# Reading a Minibinder Interface, One Replacement at a Time

The surface covered here is mixed: small and aromatic greasy side chains sit beside charged ones, so a binder must offer both packing and charge. It belongs to an HMA domain-containing protein from an unclassified member of the Gemmatimonadota, and the sequence shown may be only one domain of it. The binder is a 94-residue helical minibinder. Nothing here was tested at the bench: the structures and every effect on binding are a model's predictions.

Target sequence: MVTTLDIDGMRTVHCARAIFTSLAAVDGIAKAEVVVGRATLEHERPLDQAALAAAVEAAGYRLRATTTDRRQLSLLSDDAHP

Starting binder sequence: SILIRLAFRKIKEKIDEVEDKELKEELKEMLKLAIEMVENVPENSPSGLSAEEKAKEYLDDINVIINIYKKKGDIKKARFFAKRNIKLLKMEMN

Folding the sequences together gives this model.
Amino acid sequence: MVTTLDIDGMRTVHCARAIFTSLAAVDGIAKAEVVVGRATLEHERPLDQAALAAAVEAAGYRLRATTTDRRQLSLLSDDAHP
Amino acid sequence: SILIRLAFRKIKEKIDEVEDKELKEELKEMLKLAIEMVENVPENSPSGLSAEEKAKEYLDDINVIINIYKKKGDIKKARFFAKRNIKLLKMEMN
């Protein structure tokens, strides 16, 4: 499953890293990518929407919208596999 | 400052306890980059953060990844986030 987050208040790469790390702490997220204004999350189980909003808010931003596609396979590259 | 150096030393000790060799090296790279970023903070930082505030952010990042590994046992997730954090830190430096 892939979930896309629309995030208000992001302005720079520094914002993206803060959100990226805050999202890493959320249970169920396997992979994430954050760009200005948007995060893309790969996960195998439904995510807790309150946890997503809390993670984005803890980084100092606002979660505006989420869109989940249950049919999508992995979209995020992993350059170093064990 | 001495307080920042002590905090980095403490986190290095936690990194040295990581059993997975590959994750340990990735965490060491995060720490190395974090130290470089803190030592090179300009007076007019783009983020507006002091060296101490930046150090806290970087230390928090490392601790999150260590907790994924130690508390949740998810080495694949920990390594993914560590590698992506390294990329983002390098972008901040440039």

In the starting model, helices 3 and 4 of the binder did most of the work. They lay over target residues Arg17, Phe20, Thr21 and Ala24 on a helix, and reached Lys31 and Ala32 on a strand. Binder Lys72 paired with target Asp27, and binder Glu92 with target Arg17. Each variant below was built on the best design so far and compared with it.

## 1. p.Ala34Phe/p.Asp61Met/p.Phe80Ile

Ala34, on binder helix 2, had no steady contact with the target. Asp61, on helix 3, formed a salt bridge with target Arg17 and a hydrogen bond to Thr21. Phe80, on helix 4, packed against target Phe20, Lys31 and Ala32. In this variant, the predicted interaction with the target was greatly weakened, and the starting design remained the best so far. The model could not place the variant reliably, so its new contacts cannot be read. Losing the acid that faced Arg17 may have contributed, but the three replacements cannot be separated.

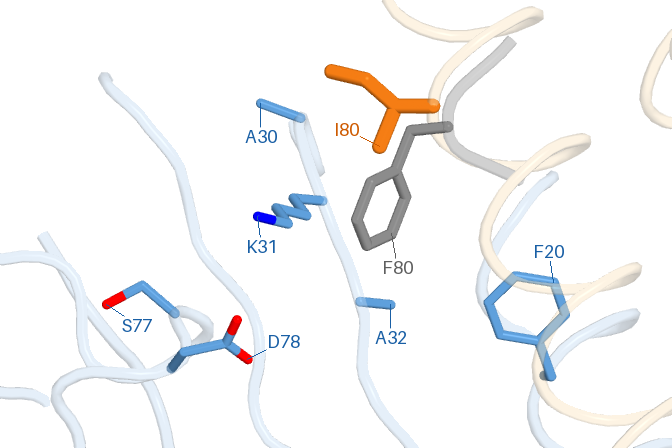
Binder p.Phe80Ile near target Phe20, Lys31, Ala32 and Asp78, with the old side chain in gray, the new one in orange and the target's residues in blue. The close-ups each come from a single predicted structure, whose polar contacts are dashed; the text counts only contacts that most of the models share.

## 2. p.Asn85Tyr

Asn85, on binder helix 4, made a hydrogen bond to target Thr21. Carrying Tyr85 instead, the binder was predicted to attach to the target far more firmly, and the replacement was carried forward. Tyr85 packed against target Arg17, Phe20 and Thr21. A few contacts elsewhere disappeared, including the hydrogen bond from binder Glu92 to target His14. The likely reason for the gain is size and aromaticity: Tyr covers more of this mixed patch than Asn can.

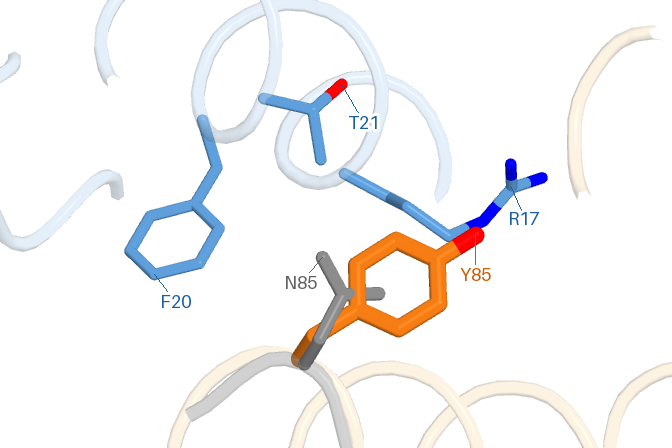
Binder p.Asn85Tyr beside target Arg17, Phe20 and Thr21.

## 3. p.Arg79Gln

Arg79, also on binder helix 4, had no steady contact with the target. The predicted binding of this variant was about on par with that of the best design so far, which stayed as it was. Gln79 made no steady contact either. A position that takes no part in the interface can probably lose its charge at little cost.

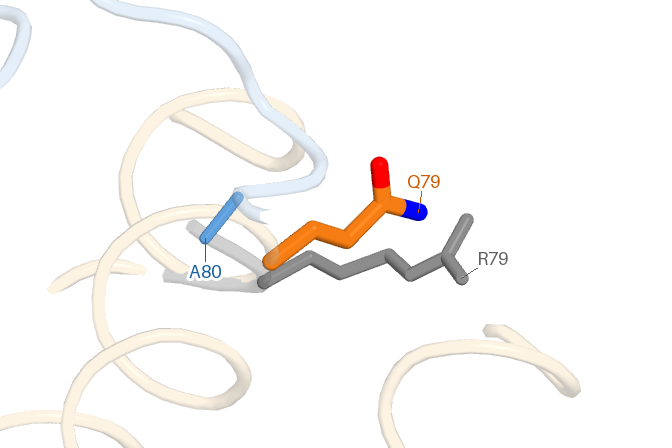
Binder p.Arg79Gln, with target Ala80 the nearest residue drawn.

## 4. p.Tyr58Met/p.Asp61Glu

Both positions lie on binder helix 3. Tyr58 packed against target Arg17, while Asp61 held its salt bridge with Arg17 and its hydrogen bond to Thr21. With both replacements in the binder, predicted affinity for the target rose, and both were carried forward. Met58 only grazed Arg17. Glu61 kept the salt bridge and packed on Arg17 and Thr21, though its hydrogen bond to Thr21 was gone. The longer acid may suit Arg17 better, but the pair was tested together, so neither replacement can claim the gain.

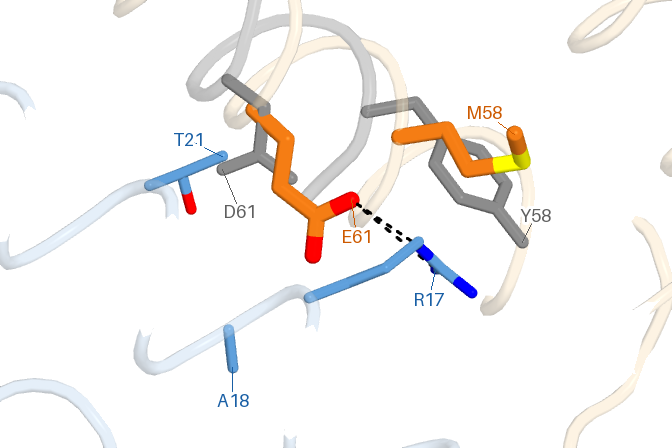
Binder p.Tyr58Met and p.Asp61Glu around target Arg17 and Thr21.

## 5. p.Phe8Leu/p.Met30Tyr/p.Met91Glu

Phe8 on binder helix 1, Met30 on helix 2 and Met91 on helix 4 all lacked steady contact with the target. In this variant, the predicted interaction was weakened, and none of the three was kept. Tyr30 gained a hydrogen bond to target Arg17, while Leu8 and Glu91 touched nothing steadily. Meanwhile, binder Glu61 and Tyr85 lost their packing on Arg17. Tyr30 may have competed for that residue, but the contacts do not settle the matter.

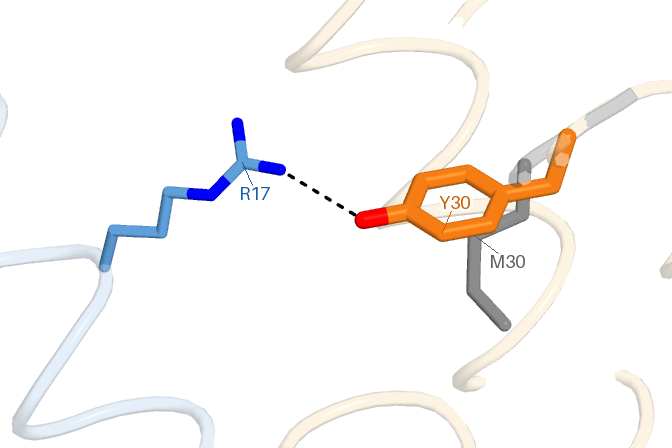
Binder p.Met30Tyr close to target Arg17.

## 6. p.Arg5Pro/p.Lys54Tyr/p.Met91Glu

Arg5 on binder helix 1, Lys54 on helix 3 and Met91 on helix 4 had no steady contact with the target. Carrying all three replacements, the binder was predicted to attach more firmly, and all three were carried forward. Tyr54 made only a light contact with target Arg17; Pro5 and Glu91 made none that lasted. Binder Leu88 even lost its packing on Arg17. The contacts do not explain this gain, and it cannot be assigned to any one replacement.

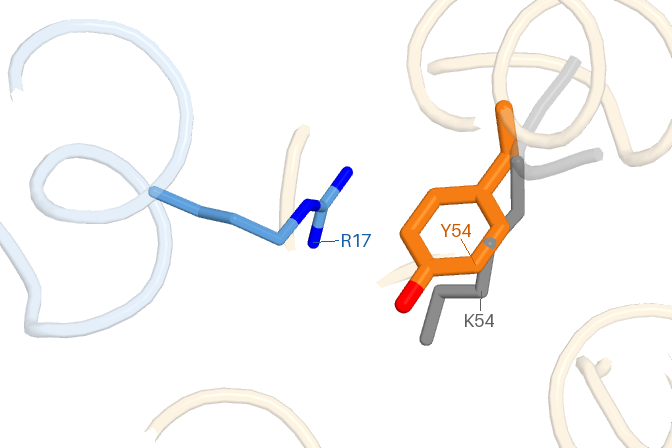
Binder p.Lys54Tyr near target Arg17.

## 7. p.Glu36Lys

Glu36, on binder helix 2, stood clear of the target. The predicted binding of this variant roughly matched that of the best design so far, which was left unchanged. Lys36 also stood clear. Small shifts appeared elsewhere: binder Leu88 packed on target Arg17 again, and Phe80 lost its contact with Asp78. Even a reversal of charge seems to matter little this far from the target.

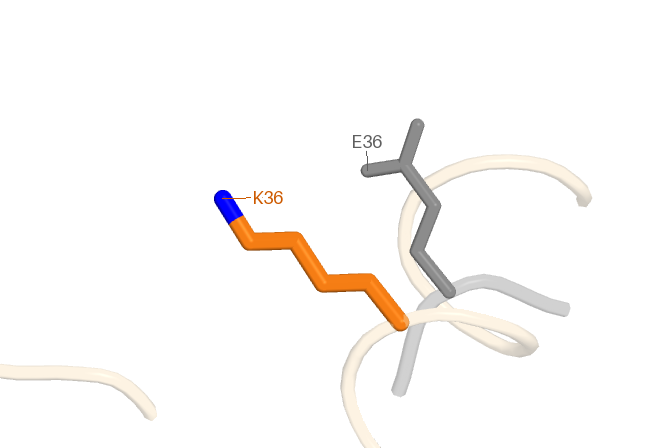
Binder p.Glu36Lys, with no target residue close enough to be drawn.

## 8. p.Phe8Leu

Phe8, on binder helix 1, had no steady contact with the target. With Leu8 in the binder, predicted affinity held at about the same level, and the replacement was not carried forward. Leu8 touched nothing on the target either, which fits the small effect. This also makes Leu8 an unlikely main cause of the weakening seen when it was combined with Tyr30 and Glu91.

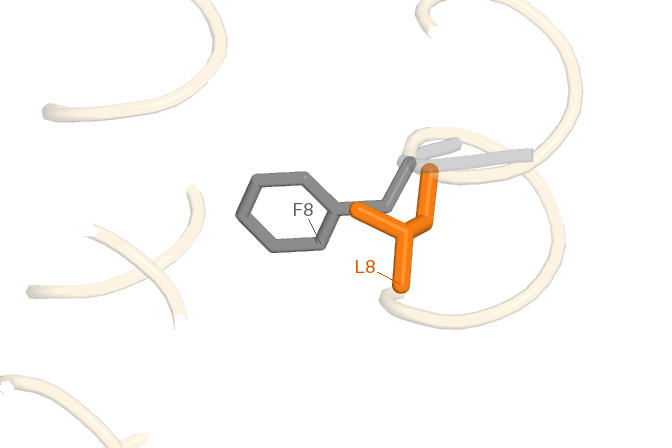
Binder p.Phe8Leu, with no target residue within drawing distance.

## 9. p.Glu25Lys/p.Met30Tyr/p.Lys72Gln

Glu25 and Met30, on binder helix 2, had no steady contact with the target. Lys72, on helix 3, formed a salt bridge with target Asp27. In this variant, the interaction was predicted to be weakened, and the best design so far stood. Gln72 made no steady contact, Tyr30 brushed Arg17, and Lys25 remained clear of the target. Loss of the charge pair with Asp27 is a plausible cause, though Tyr30 was again present in a weaker variant.

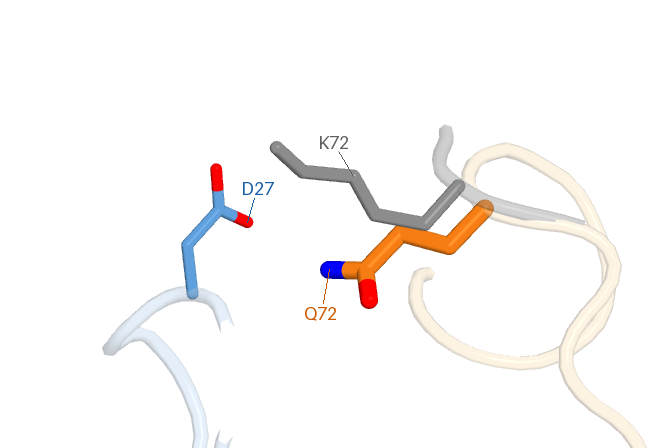
Binder p.Lys72Gln opposite target Asp27.

## 10. p.Glu57Asp

Glu57, on binder helix 3, paired with target Arg17 in the starting model, but by this stage it made only slight contact there. Carrying Asp57, the binder was predicted to attach with about equal firmness, and the replacement was not kept. Asp57 touched Arg17 just as lightly. The negative charge was retained, which probably explains the small effect.

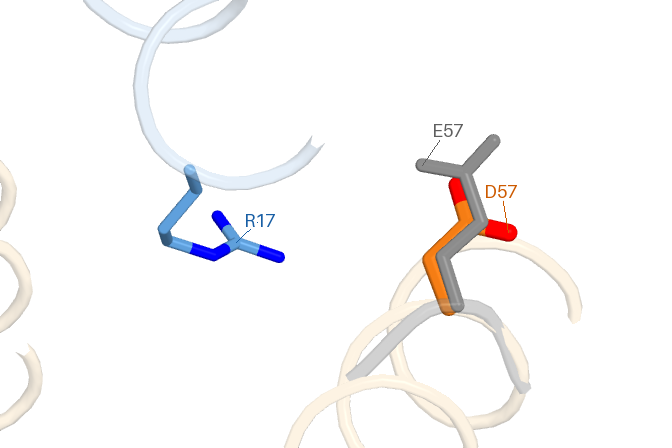
Binder p.Glu57Asp near target Arg17.

## 11. p.Glu61Met/p.Phe81Tyr

Glu61, on binder helix 3, held its salt bridge with target Arg17 and packed on Thr21. Phe81, on helix 4, packed against target Phe20, Ala24, Lys31 and Ala32. The predicted binding of this variant was far weaker than that of the best design so far, which was retained. Met61 packed on Phe20, Thr21 and Ala24 but could not pair with Arg17, while Tyr81 kept the old contacts of Phe81. The lost charge pair is the likelier reason, though the added hydroxyl of Tyr81 cannot be excluded.

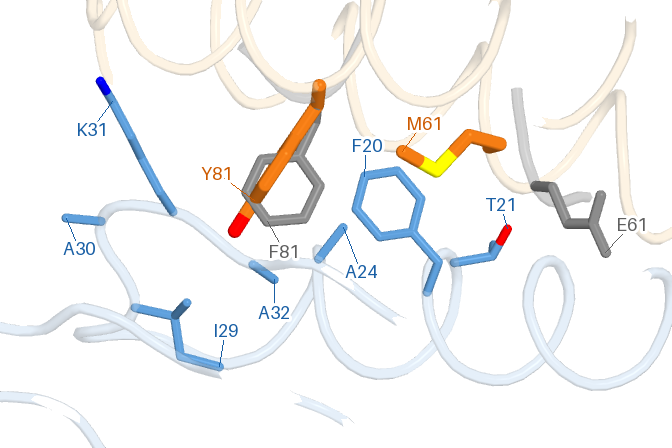
Binder p.Glu61Met and p.Phe81Tyr among target Phe20, Thr21, Ala24, Lys31 and Ala32.

## 12. p.Phe80Asp

Phe80, on binder helix 4, packed against target Lys31, Ala32 and Asp78. With Asp80 in its place, predicted affinity fell, and Phe80 was retained. Asp80 barely met target Ala30, and binder Arg84 lost its hydrogen bond to the backbone of Ser77. A small charged side chain probably cannot replace the broad greasy face of Phe.

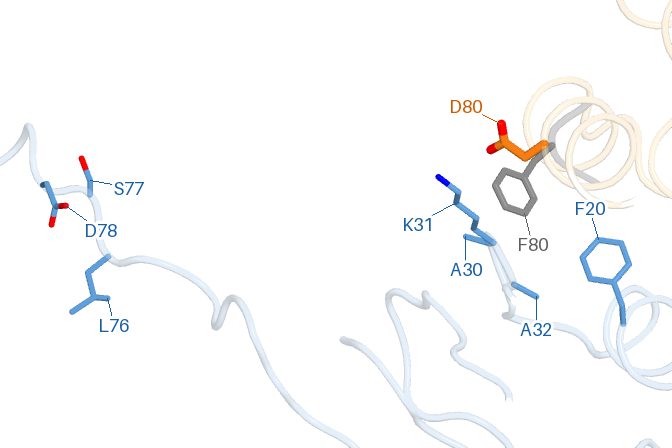
Binder p.Phe80Asp near target Ala30, Lys31, Ala32 and Asp78.

## 13. p.Met58Gln/p.Lys77Arg/p.Tyr85Asp

Met58, on binder helix 3, lightly touched target Arg17. On helix 4, the Lys77 side chain made hydrogen bonds to the target backbone at Ala24, Val26 and Ile29, and Tyr85 packed on Arg17, Phe20 and Thr21. In this variant, the predicted interaction was greatly weakened, and none of the replacements was kept. Gln58 hydrogen-bonded to Arg17 and Asp85 formed a salt bridge with it, but Arg77 kept only the Ala24 backbone bond. Loss of the aromatic ring at 85 probably mattered, although its share cannot be isolated.

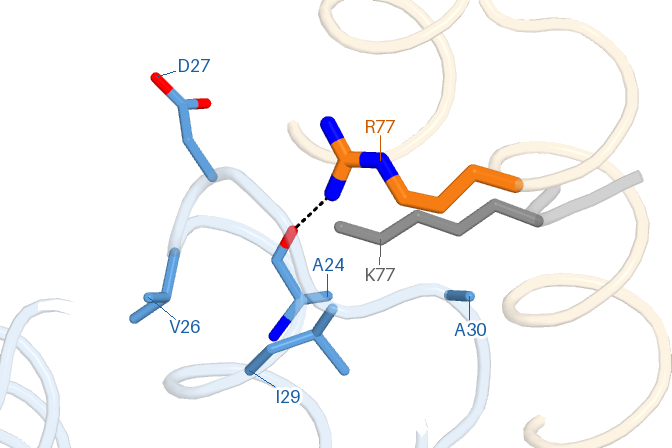
Binder p.Lys77Arg beside target Ala24, Val26 and Ile29.

## 14. p.Lys72His/p.Leu89Tyr

Lys72, on binder helix 3, paired with target Asp27, while Leu89, on helix 4, made slight contact with Arg17. Carrying both replacements, the binder was predicted to attach less firmly, and the best design so far was unchanged. His72 only grazed Asp27, whereas Tyr89 packed on Arg17. Binder Arg84 also lost its salt bridge with target Glu33. His carries less positive charge than Lys near neutral pH, which may explain part of the loss.

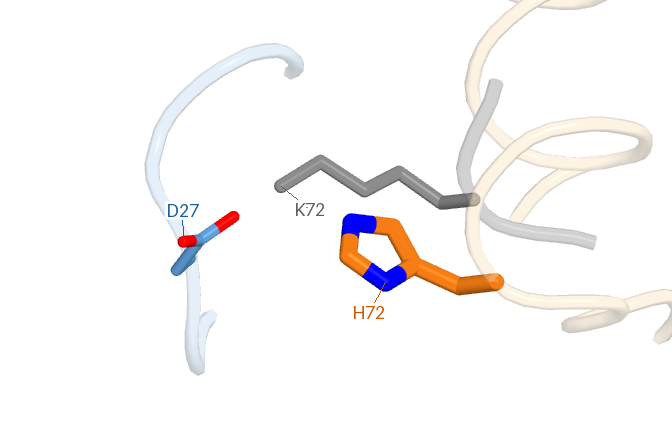
Binder p.Lys72His facing target Asp27.

## 15. p.Ile68Met/p.Arg84Asn

Ile68, on binder helix 3, lightly touched target Ala24. Arg84, on helix 4, packed on Phe20, formed a salt bridge with Glu33 and hydrogen-bonded to the backbone of Ser77. The predicted binding of this variant was far weaker than that of the best design so far, which stayed in place. Met68 packed on Ala24, and Asn84 packed on Phe20 and Ala80. Asn is shorter and uncharged, so the lost pairing with Glu33 is a likely cause, with Met68 still a possible contributor.

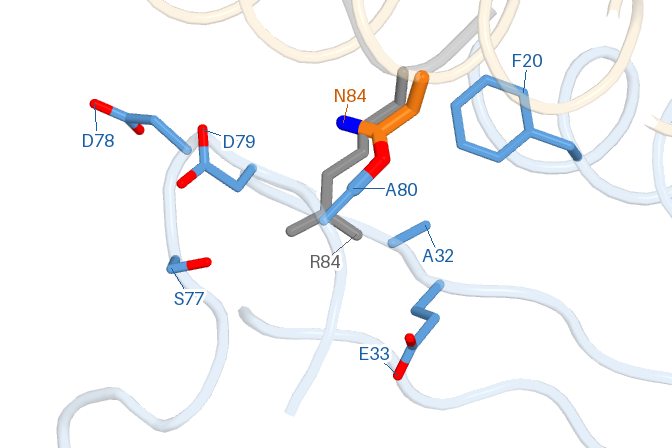
Binder p.Arg84Asn near target Phe20, Glu33, Ser77 and Ala80.

## 16. p.Phe80Gln

Phe80, on binder helix 4, packed on target Lys31, Ala32 and Asp78. With Gln80 in the binder, predicted affinity fell, and Phe80 stayed. Gln80 packed only on Lys31. As with Asp80, a polar side chain probably gives up greasy, aromatic cover that this spot rewards.

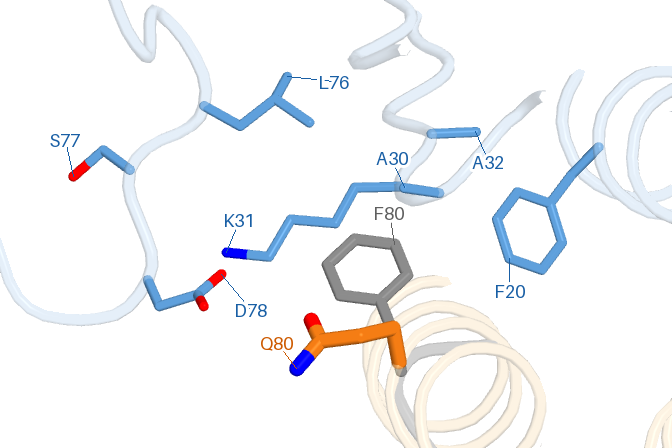
Binder p.Phe80Gln near target Lys31, Ala32 and Asp78.

## 17. p.Lys77Val/p.Leu88Met

Both positions lie on binder helix 4. Lys77 hydrogen-bonded to the target backbone at Ala24, Val26 and Ile29, and Leu88 packed on Phe20. In this variant, the interaction was predicted to be weakened, and neither replacement was kept. Val77 packed on Ala30, while Met88 packed on Arg17 and Phe20. Val cannot form the side-chain hydrogen bonds that Lys made, which probably accounts for much of the loss.

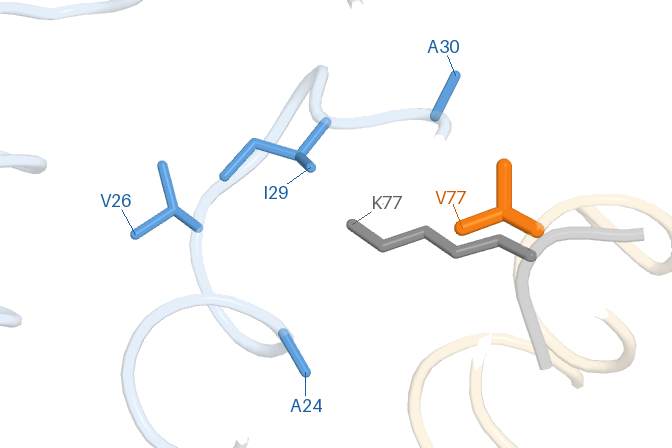
Binder p.Lys77Val beside target Ala24, Val26, Ile29 and Ala30.

## The design that came out best

The best design overall was the one reached with p.Arg5Pro/p.Lys54Tyr/p.Met91Glu, which also carried p.Asn85Tyr and p.Tyr58Met/p.Asp61Glu. Its predicted binding was far stronger than that of the starting design.

Final binder sequence: SILIPLAFRKIKEKIDEVEDKELKEELKEMLKLAIEMVENVPENSPSGLSAEEYAKEMLDEINVIINIYKKKGDIKKARFFAKRYIKLLKEEMN

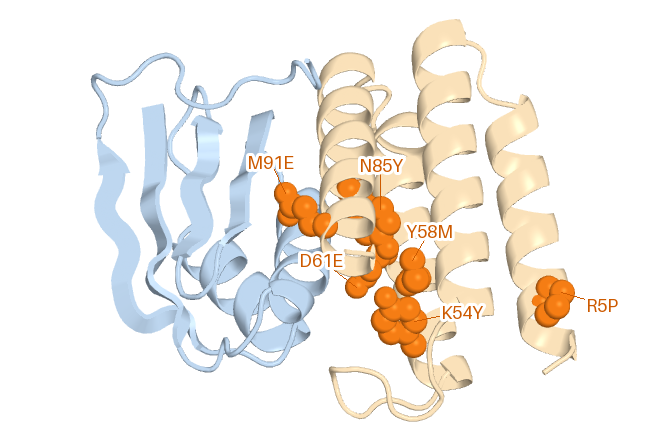
The whole final complex, with the target in pale blue, the binder in pale orange and the side chains that differ from the start as orange spheres.

## What this target wants from a binder

The predictions favor a broad aromatic side chain at binder position 85, over target Arg17, Phe20 and Thr21. This is the clearest lesson, because Tyr85 was tested alone. They also favor Phe at 80, against Lys31 and Ala32: Asp and Gln each weakened predicted binding there on their own.

Around that core, the predictions favor matched charge. An acid at 61 suits target Arg17, Lys at 72 suits Asp27, and Arg at 84 suits Glu33. Lys at 77 suits the exposed backbone around Ala24 to Ile29. Replacements that gave up these features appeared only in weaker variants, but always with companions, so the evidence is suggestive. Phe81 also looks worth keeping, with the same doubt.

What the predictions advise against is trading these side chains for ones that lack their charge, reach or greasy surface. New contacts alone were no guarantee: Tyr30 reached Arg17, yet both variants carrying it were weaker. Positions 8, 36 and 79, away from the interface, tolerated the single replacements tried, as did 57 when its acid was kept. They look like freer places to adjust other properties.